# Substitutions in a nanobody against mouse mitochondrial acyl carrier protein

The target is the carrier domain of mouse mitochondrial acyl carrier protein: DGIKDRVLYVLKLYDKIDPEKLSVNSHFMKDLGLDSLDQVEIIMAMEDEFGFEIPDIDAEKLMCPQEIVDYIADKK

The starting nanobody, numbered sequentially rather than by an antibody scheme: QLQLVESGGGLVQAGGSMRLSCAASGSVDINRMGWHRQAPGKQRELVAAIFDYRIAYDDSVKGRFTISRDNTKNTVYLQMNSLKVEDTAVYYCARFSGGRYGADYWGQGTQVTVSS

The predicted pose of the binder on its target:
């Protein structure tokens, strides 16, 4: 169970995401229709899943699942 | 212990303005705060958040609501302008935990009622 699978699992549980549109390169705003507050909520859900805080300066740059996966892989 | 106290709610006519305050006890760091609301029969929803470097709003309130922070008073504010009947809800402030589920602490809530 890699980092990618865990990130996608968390996102599939987010009620505003259509799981049929979700891929690792789906941009939260452009492709999934989410707003900036949704992105904040997604990052907080990732902090909960992986058990560490993502500093705000880093979090604001994570706009698709792959970017979250890469960030977490780099910090673990 | 963490304590958050909301105030400023009440009755207001549509098109009006209201400012909510969330006073945090002196030991509470207000670096990750949000305002949520819960309308009758609906789930609680986050409408505005303020962090060290950014502020975010739900699209339904963007341009009408402004979140701000006064560190000298350890207080977070929500300025609500151009209020609509659908903004009627109990408003809660919360401090978000880093690496933990959900918010660390919720206030008791303050009722905002917008009449036509």
């Amino acid at each position: 169970d890699g980092i990618k699978d865990r990130v996608l699992y968390v996102l599939k549980l987010y009620d505003k995401i259509d799981p049929e549109k979700l891929s690792v390169n789906s941009h939260f705003m452009k492709d999934l229709g989410l707003d900036s507050l949704d992105q904040v909520e997604i990052i907080m859900a990732m902090e909960d899943e992986f058990g560490f805080e993502i500093p705000d300066i880093d979090a604001e740059k994570l706009m698709c699942p792959q970017e979250i996966v890469d960030y977490i892989a780099d910090k673990k | 212990q963490l304590q958050l106290v909301e105030s400023g709610g009440g009755l207001v006519q549509a098109g009006g303005s209201m400012r909510l305050s969330c006073a945090a006890s002196g030991s509470v760091d207000i670096n990750r705060m949000g305002w949520h609301r819960q309308a009758p029969g609906k789930q609680r929803e986050l409408v505005a958040a303020i962090f060290d470097y950014r502020i975010a709003y739900d699209d339904s309130v963007k341009g009408r609501f402004t979140i701000s922070r006064d560190n000298t008073k350890n207080t977070v504010y929500l300025q609500m302008n151009s209020l609509k009947v659908e903004d009627t809800a109990v408003y809660y402030c919360a401090r978000f935990s880093g690496g933990r589920y959900g918010a660390d602490y919720w206030g008791q809530g303050t009722q905002v009622t917008v009449s036509s």

Every structure and binding effect here is computed rather than measured.

## A to M at position 56

Problem: Would A to M at position 56, in CDR2, hurt how this binder sticks to the target?

Solution: Yes, it's predicted to hurt. The binder's A56 rests against target S36 and L37, and with methionine the complex cannot be modelled reliably. The longer side chain probably lacks room, and alanine stays.

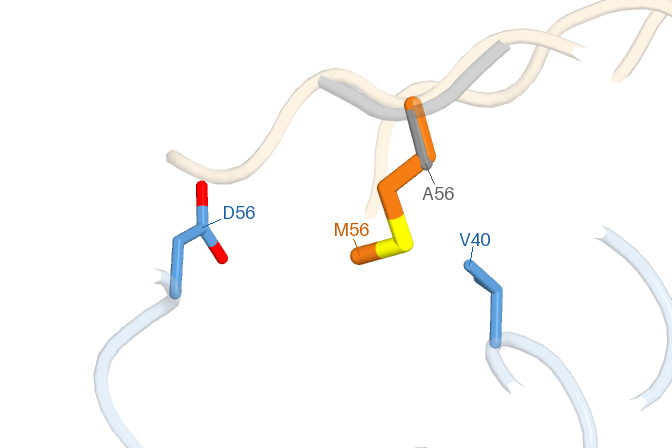
A to M at position 56 with target V40 and D56, the old binder overlaid on the new pose (old side chain gray, new orange, target residues blue). The close-ups each come from a single predicted structure, whose polar contacts are dashed; the text counts only contacts that most of the models share.

## G to Y at position 99

Problem: Does G to Y at position 99, in CDR3, help or hurt?

Solution: Neither, in the prediction. Glycine grazes target E47 and D48, while tyrosine leans on target G51. Small gains and a loss elsewhere accompany the new contact, apparently adding up to little, so the parent sequence is unchanged.

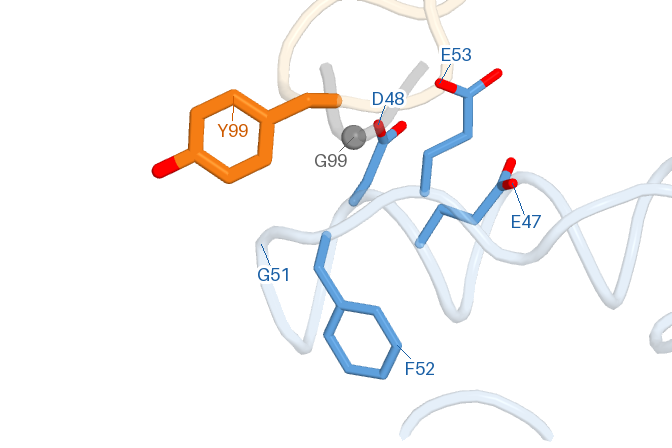
G to Y at position 99, with target E47, D48 and G51.

## F to L at position 51, Y to S at 53, Y to H at 101

Problem: Would a variant with these three substitutions bind better or worse than the parent sequence?

Solution: Worse, as computed. In CDR2, F51 lies against target V40 and D56, and Y53 against target D56 and I57. In CDR3, Y101 has no consistent partner. The variant's placement is uncertain and it is dropped. Lost aromatic packing may be the cause, but no single substitution can be blamed.

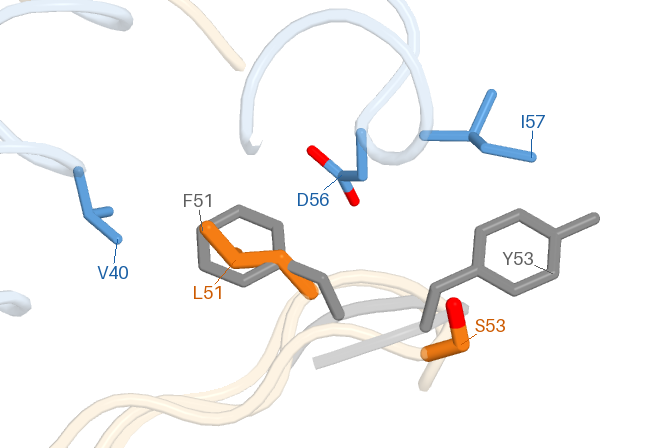
F to L at position 51 and Y to S at 53, with target V40, D56 and I57.

## R to N at position 32

Problem: With R to N at position 32, in CDR1, does the binder hold onto the target as well as before?

Solution: No, it is predicted to hold on less well. Arginine forms salt bridges with target E47 and E53, whereas the asparagine variant has no dependable binding geometry. A short, neutral amide presumably cannot replace those charge pairs, and R32 stays.

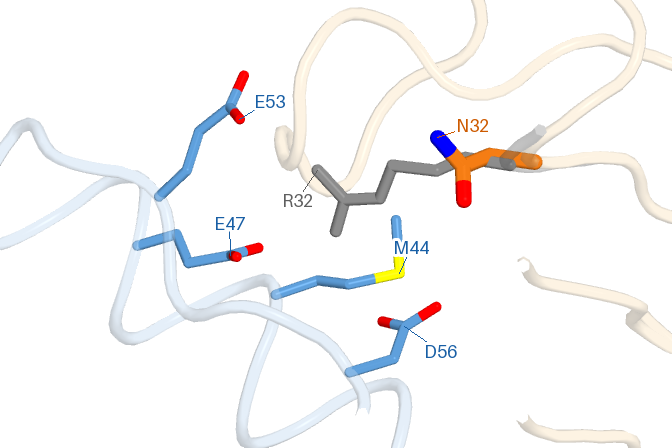
R to N at position 32, with target E47 and E53.

## A to I at position 56

Problem: What is the net effect on binding of A to I at position 56?

Solution: A predicted net loss. As with methionine, alanine's fit against target S36 and L37 gives way to an uncertain arrangement. Both a flexible and a branched hydrophobic replacement fare worse, suggesting that size is the limit. Alanine is retained.

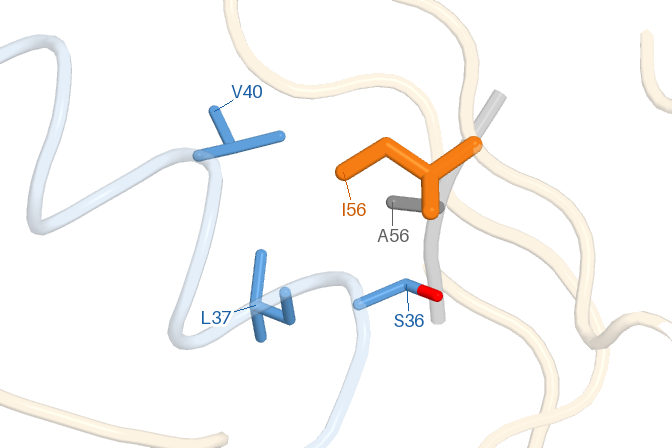
A to I at position 56, with target S36, L37 and V40.

## Y to K at position 57

Problem: Would Y to K at position 57, in CDR2, hurt binding?

Solution: No, it is expected to have no real effect. The tyrosine only brushes target D35, S36 and L37, so there may be little to lose. The lysine variant cannot be placed with confidence, which leaves that explanation tentative. The parent sequence stands.

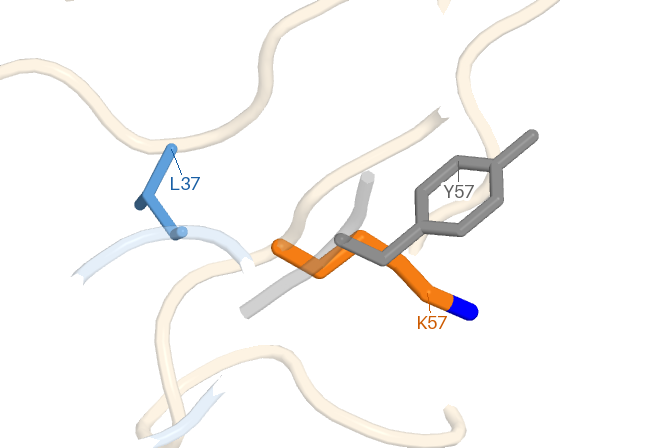
Y to K at position 57, with target L37.

## Y to S at position 53, R to W at 54, D to R at 58

Problem: Does this set of CDR2 substitutions help or hurt?

Solution: It helps greatly in the prediction, and all three enter the parent sequence. The binder's D58 pairs with target K16 but sits near the like-charged target D35. Arginine reverses this, accepting K16 nearby while forming salt bridges with target D35, D38 and E41.

At position 54, arginine's salt bridge to target D56 and its hydrogen bonds give way to a broad tryptophan ring lying across target Q39, V40, I43, A59 and E60. The binder's S53 keeps little of tyrosine's contact, while its Y57 backbone gains a hydrogen bond to target S36. Charge matching and hydrophobic burial plausibly both contribute, though this step cannot separate them.

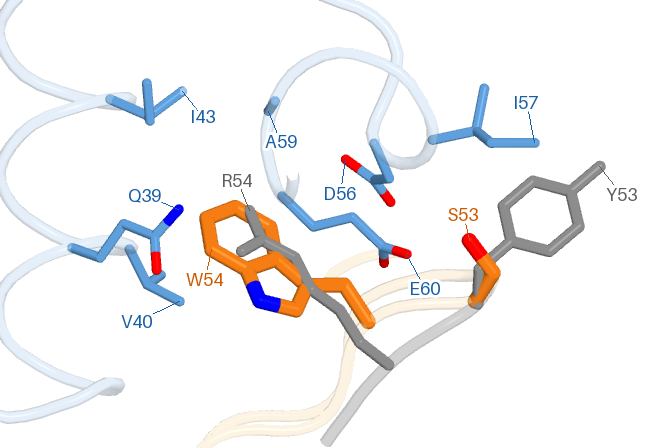
R to W at position 54 and Y to S at 53, with target Q39, V40, I43, D56 and E60.

## F to L at position 51, W to R at 54, R to D at 58

Problem: Would this CDR2 variant bind better or worse than the parent sequence?

Solution: Far worse, by prediction, so it is discarded. It removes the F51 ring from target V40, M44 and D56, along with the tryptophan and arginine just gained. No reliable complex emerges, so contacts cannot show which loss matters most.

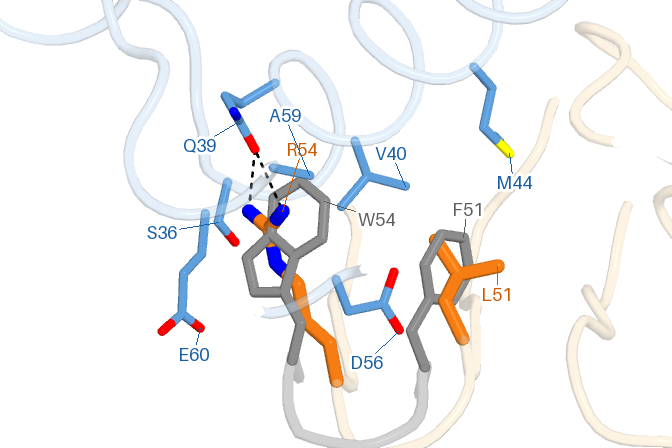
W to R at position 54 and F to L at 51, with target Q39, V40, M44 and D56.

## R to D at position 58

Problem: With only R to D at position 58, does the binder hold on as well as before?

Solution: No, its modelled grip is weaker. Aspartate regains the salt bridge to target K16 but forfeits those to D35, D38 and E41, and the binder's W54 loses touch with target I43. This step isolates position 58 and suggests that matching the acidic cluster outweighs pairing with the lysine. R58 stays.

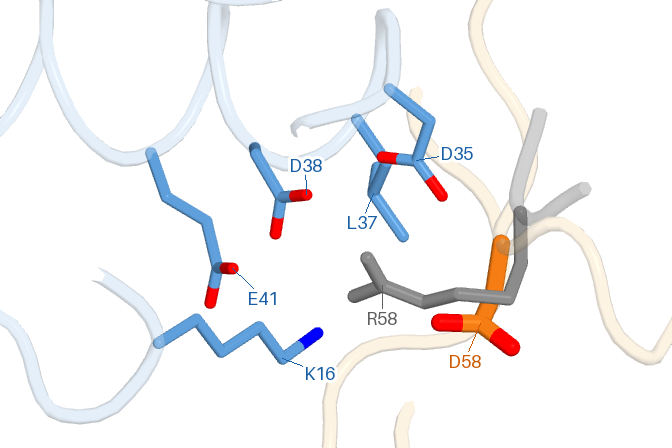
R to D at position 58, with target K16, D35, D38 and E41.

## R to K at position 32

Problem: What is the net effect on binding of R to K at position 32?

Solution: A computed net loss. In this parent sequence, R32 reaches target E47, E53 and D56 and hydrogen-bonds to the backbone of target I54. Lysine keeps only the E53 salt bridge. Charge alone seems insufficient: arginine's forked tip can engage several partners at once, and it is retained.

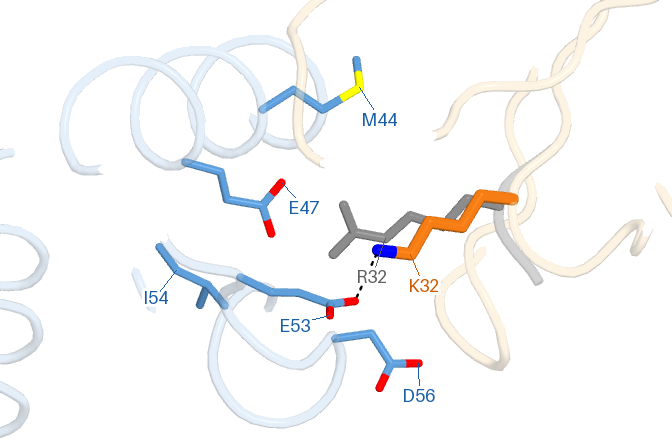
R to K at position 32, with target E47, E53, I54 and D56.

## D to G at position 52

Problem: Would D to G at position 52, in CDR2, hurt how the binder sticks?

Solution: No, it is actually predicted to help. The aspartate makes a backbone hydrogen bond to target D56, but also brings two negative charges together. Glycine hardly contacts that residue. Relief from repulsion probably outweighs the lost bond, and G52 is carried forward.

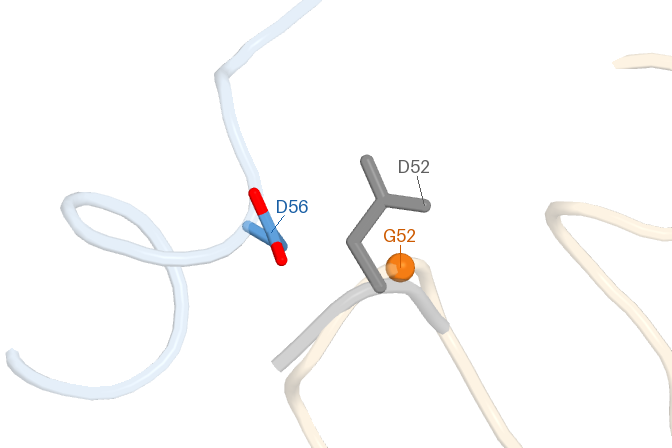
D to G at position 52, with target D56.

## S to R at position 53, W to R at 54, R to D at 58

Problem: Do these three CDR2 substitutions help or hurt?

Solution: They hurt predicted binding badly and are dropped. The binder's R53 trades serine's hydrogen bonds to target D56 for a salt bridge with target E60. Its R54 reaches only target Q39 and E60, and D58 loses the bridges to the acidic cluster. New charge pairs apparently cannot repay the combined losses.

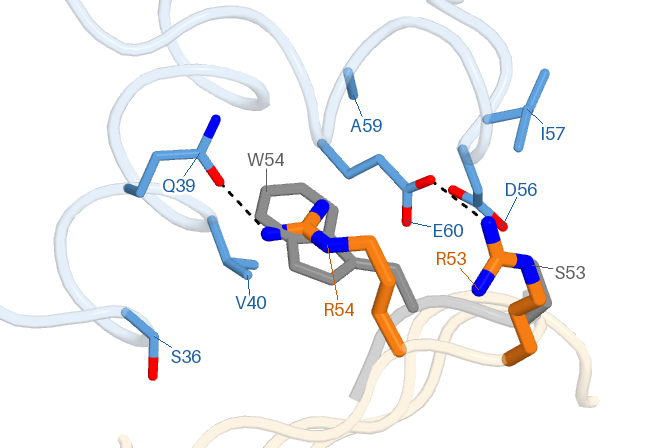
W to R at position 54 and S to R at 53, with target Q39, V40, D56 and E60.

## R to Y at position 100

Problem: Would the variant with R to Y at position 100, in CDR3, bind better or worse than the parent sequence?

Solution: Better, as modelled, and it becomes the parent sequence. Arginine merely skims target M44 and D48. Tyrosine nestles among target V10, L13, Y14, E41, I42 and A45 and hydrogen-bonds to the V10 backbone. Covering this largely hydrophobic patch likely explains the gain, even though the binder's R58 loses its bridge to target E41.

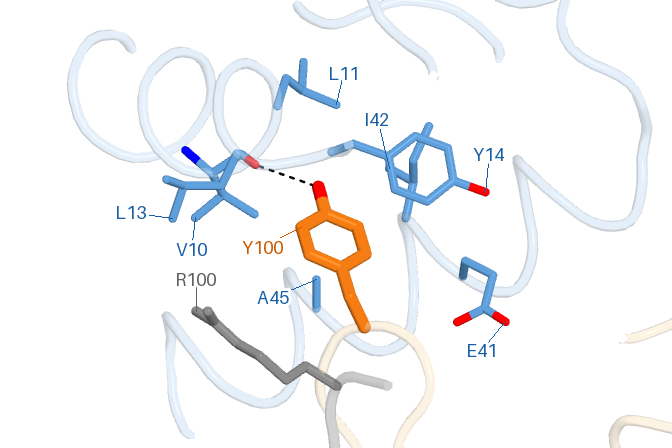
R to Y at position 100, with target V10, L13, Y14, E41, I42 and A45.

## F to Y at position 51

Problem: With F to Y at position 51, does the binder still hold on as well?

Solution: No, it is expected to hold on less well. Phenylalanine sits against target V40, I43, M44 and D56. Tyrosine leaves V40 and hydrogen-bonds to target E47 and the I54 backbone, while the binder's R32 loses that same backbone and target E53. The added hydroxyl may displace a more valuable partner, and F51 stays.

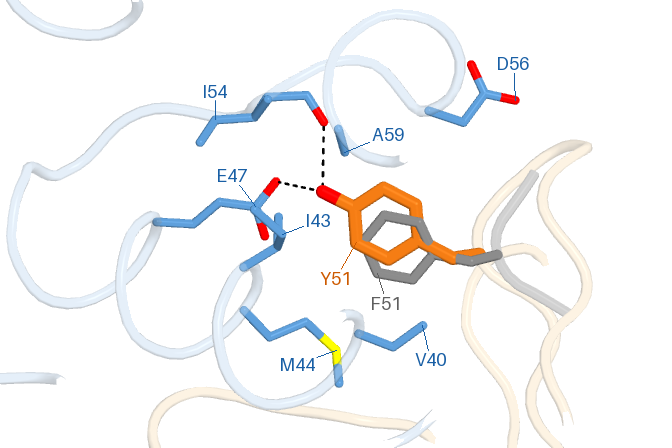
F to Y at position 51, with target V40, M44, E47 and I54.

## R to H at position 58

Problem: What is the net effect on binding of R to H at position 58?

Solution: A large predicted loss. Arginine lies along target D35 and L37 and forms salt bridges with D35 and D38, whereas histidine scarcely reaches the surface. It is probably too short and too seldom charged for this site, so R58 remains.

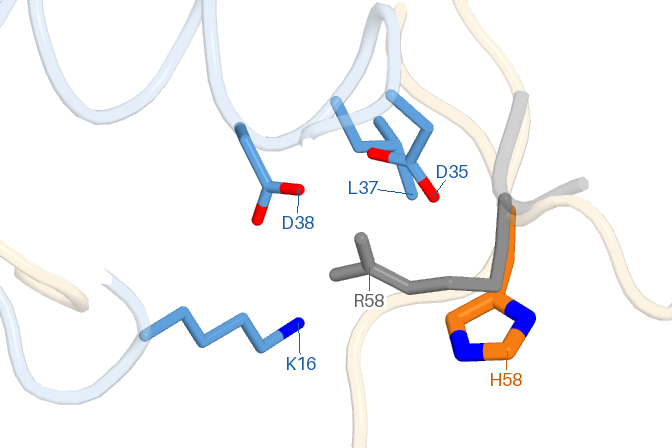
R to H at position 58, with target D35, L37 and D38.

## Y to W at position 57

Problem: Would Y to W at position 57 hurt binding?

Solution: No, the prediction shows no real effect. Both residues hydrogen-bond to target S36 through their backbone. Together with the lysine result, this suggests that the side chain matters little. The parent sequence keeps tyrosine.

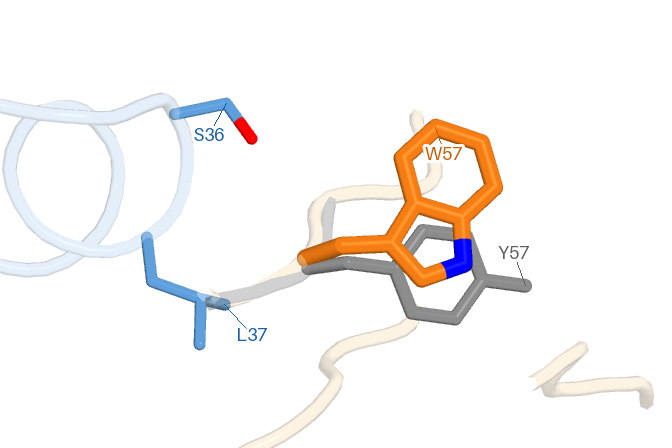
Y to W at position 57, with target S36 and L37.

## What this target wants from a binder

The best design carries S53, W54, R58, G52 and Y100 and is predicted to bind far better than the start, with a confidently modelled interface: QLQLVESGGGLVQAGGSMRLSCAASGSVDINRMGWHRQAPGKQRELVAAIFGSWIAYRDSVKGRFTISRDNTKNTVYLQMNSLKVEDTAVYYCARFSGGYYGADYWGQGTQVTVSS

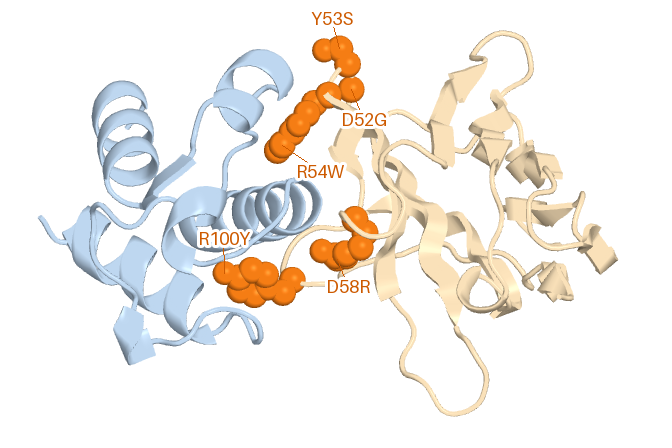
The final complex, with the target pale blue, the binder pale orange and side chains that differ from the start as orange spheres.

The predictions favor arginines facing the acidic patches: binder R32 at target E47 and E53, and binder R58 at target D35 and D38. They also favor aromatic rings on the hydrophobic surface, with binder F51 and W54 over target V40 and I43, and binder Y100 against target V10, Y14 and I42. The binder's F96 and Y101 add contacts at target M44 and Y14, respectively, though neither is tested alone.

Small residues appear to suit binder positions 52 and 56, while position 57 tolerates both replacements tried. The predictions argue against bulk at 56, aspartate at 52 or 58, tyrosine at 51, and shorter stand-ins for either arginine.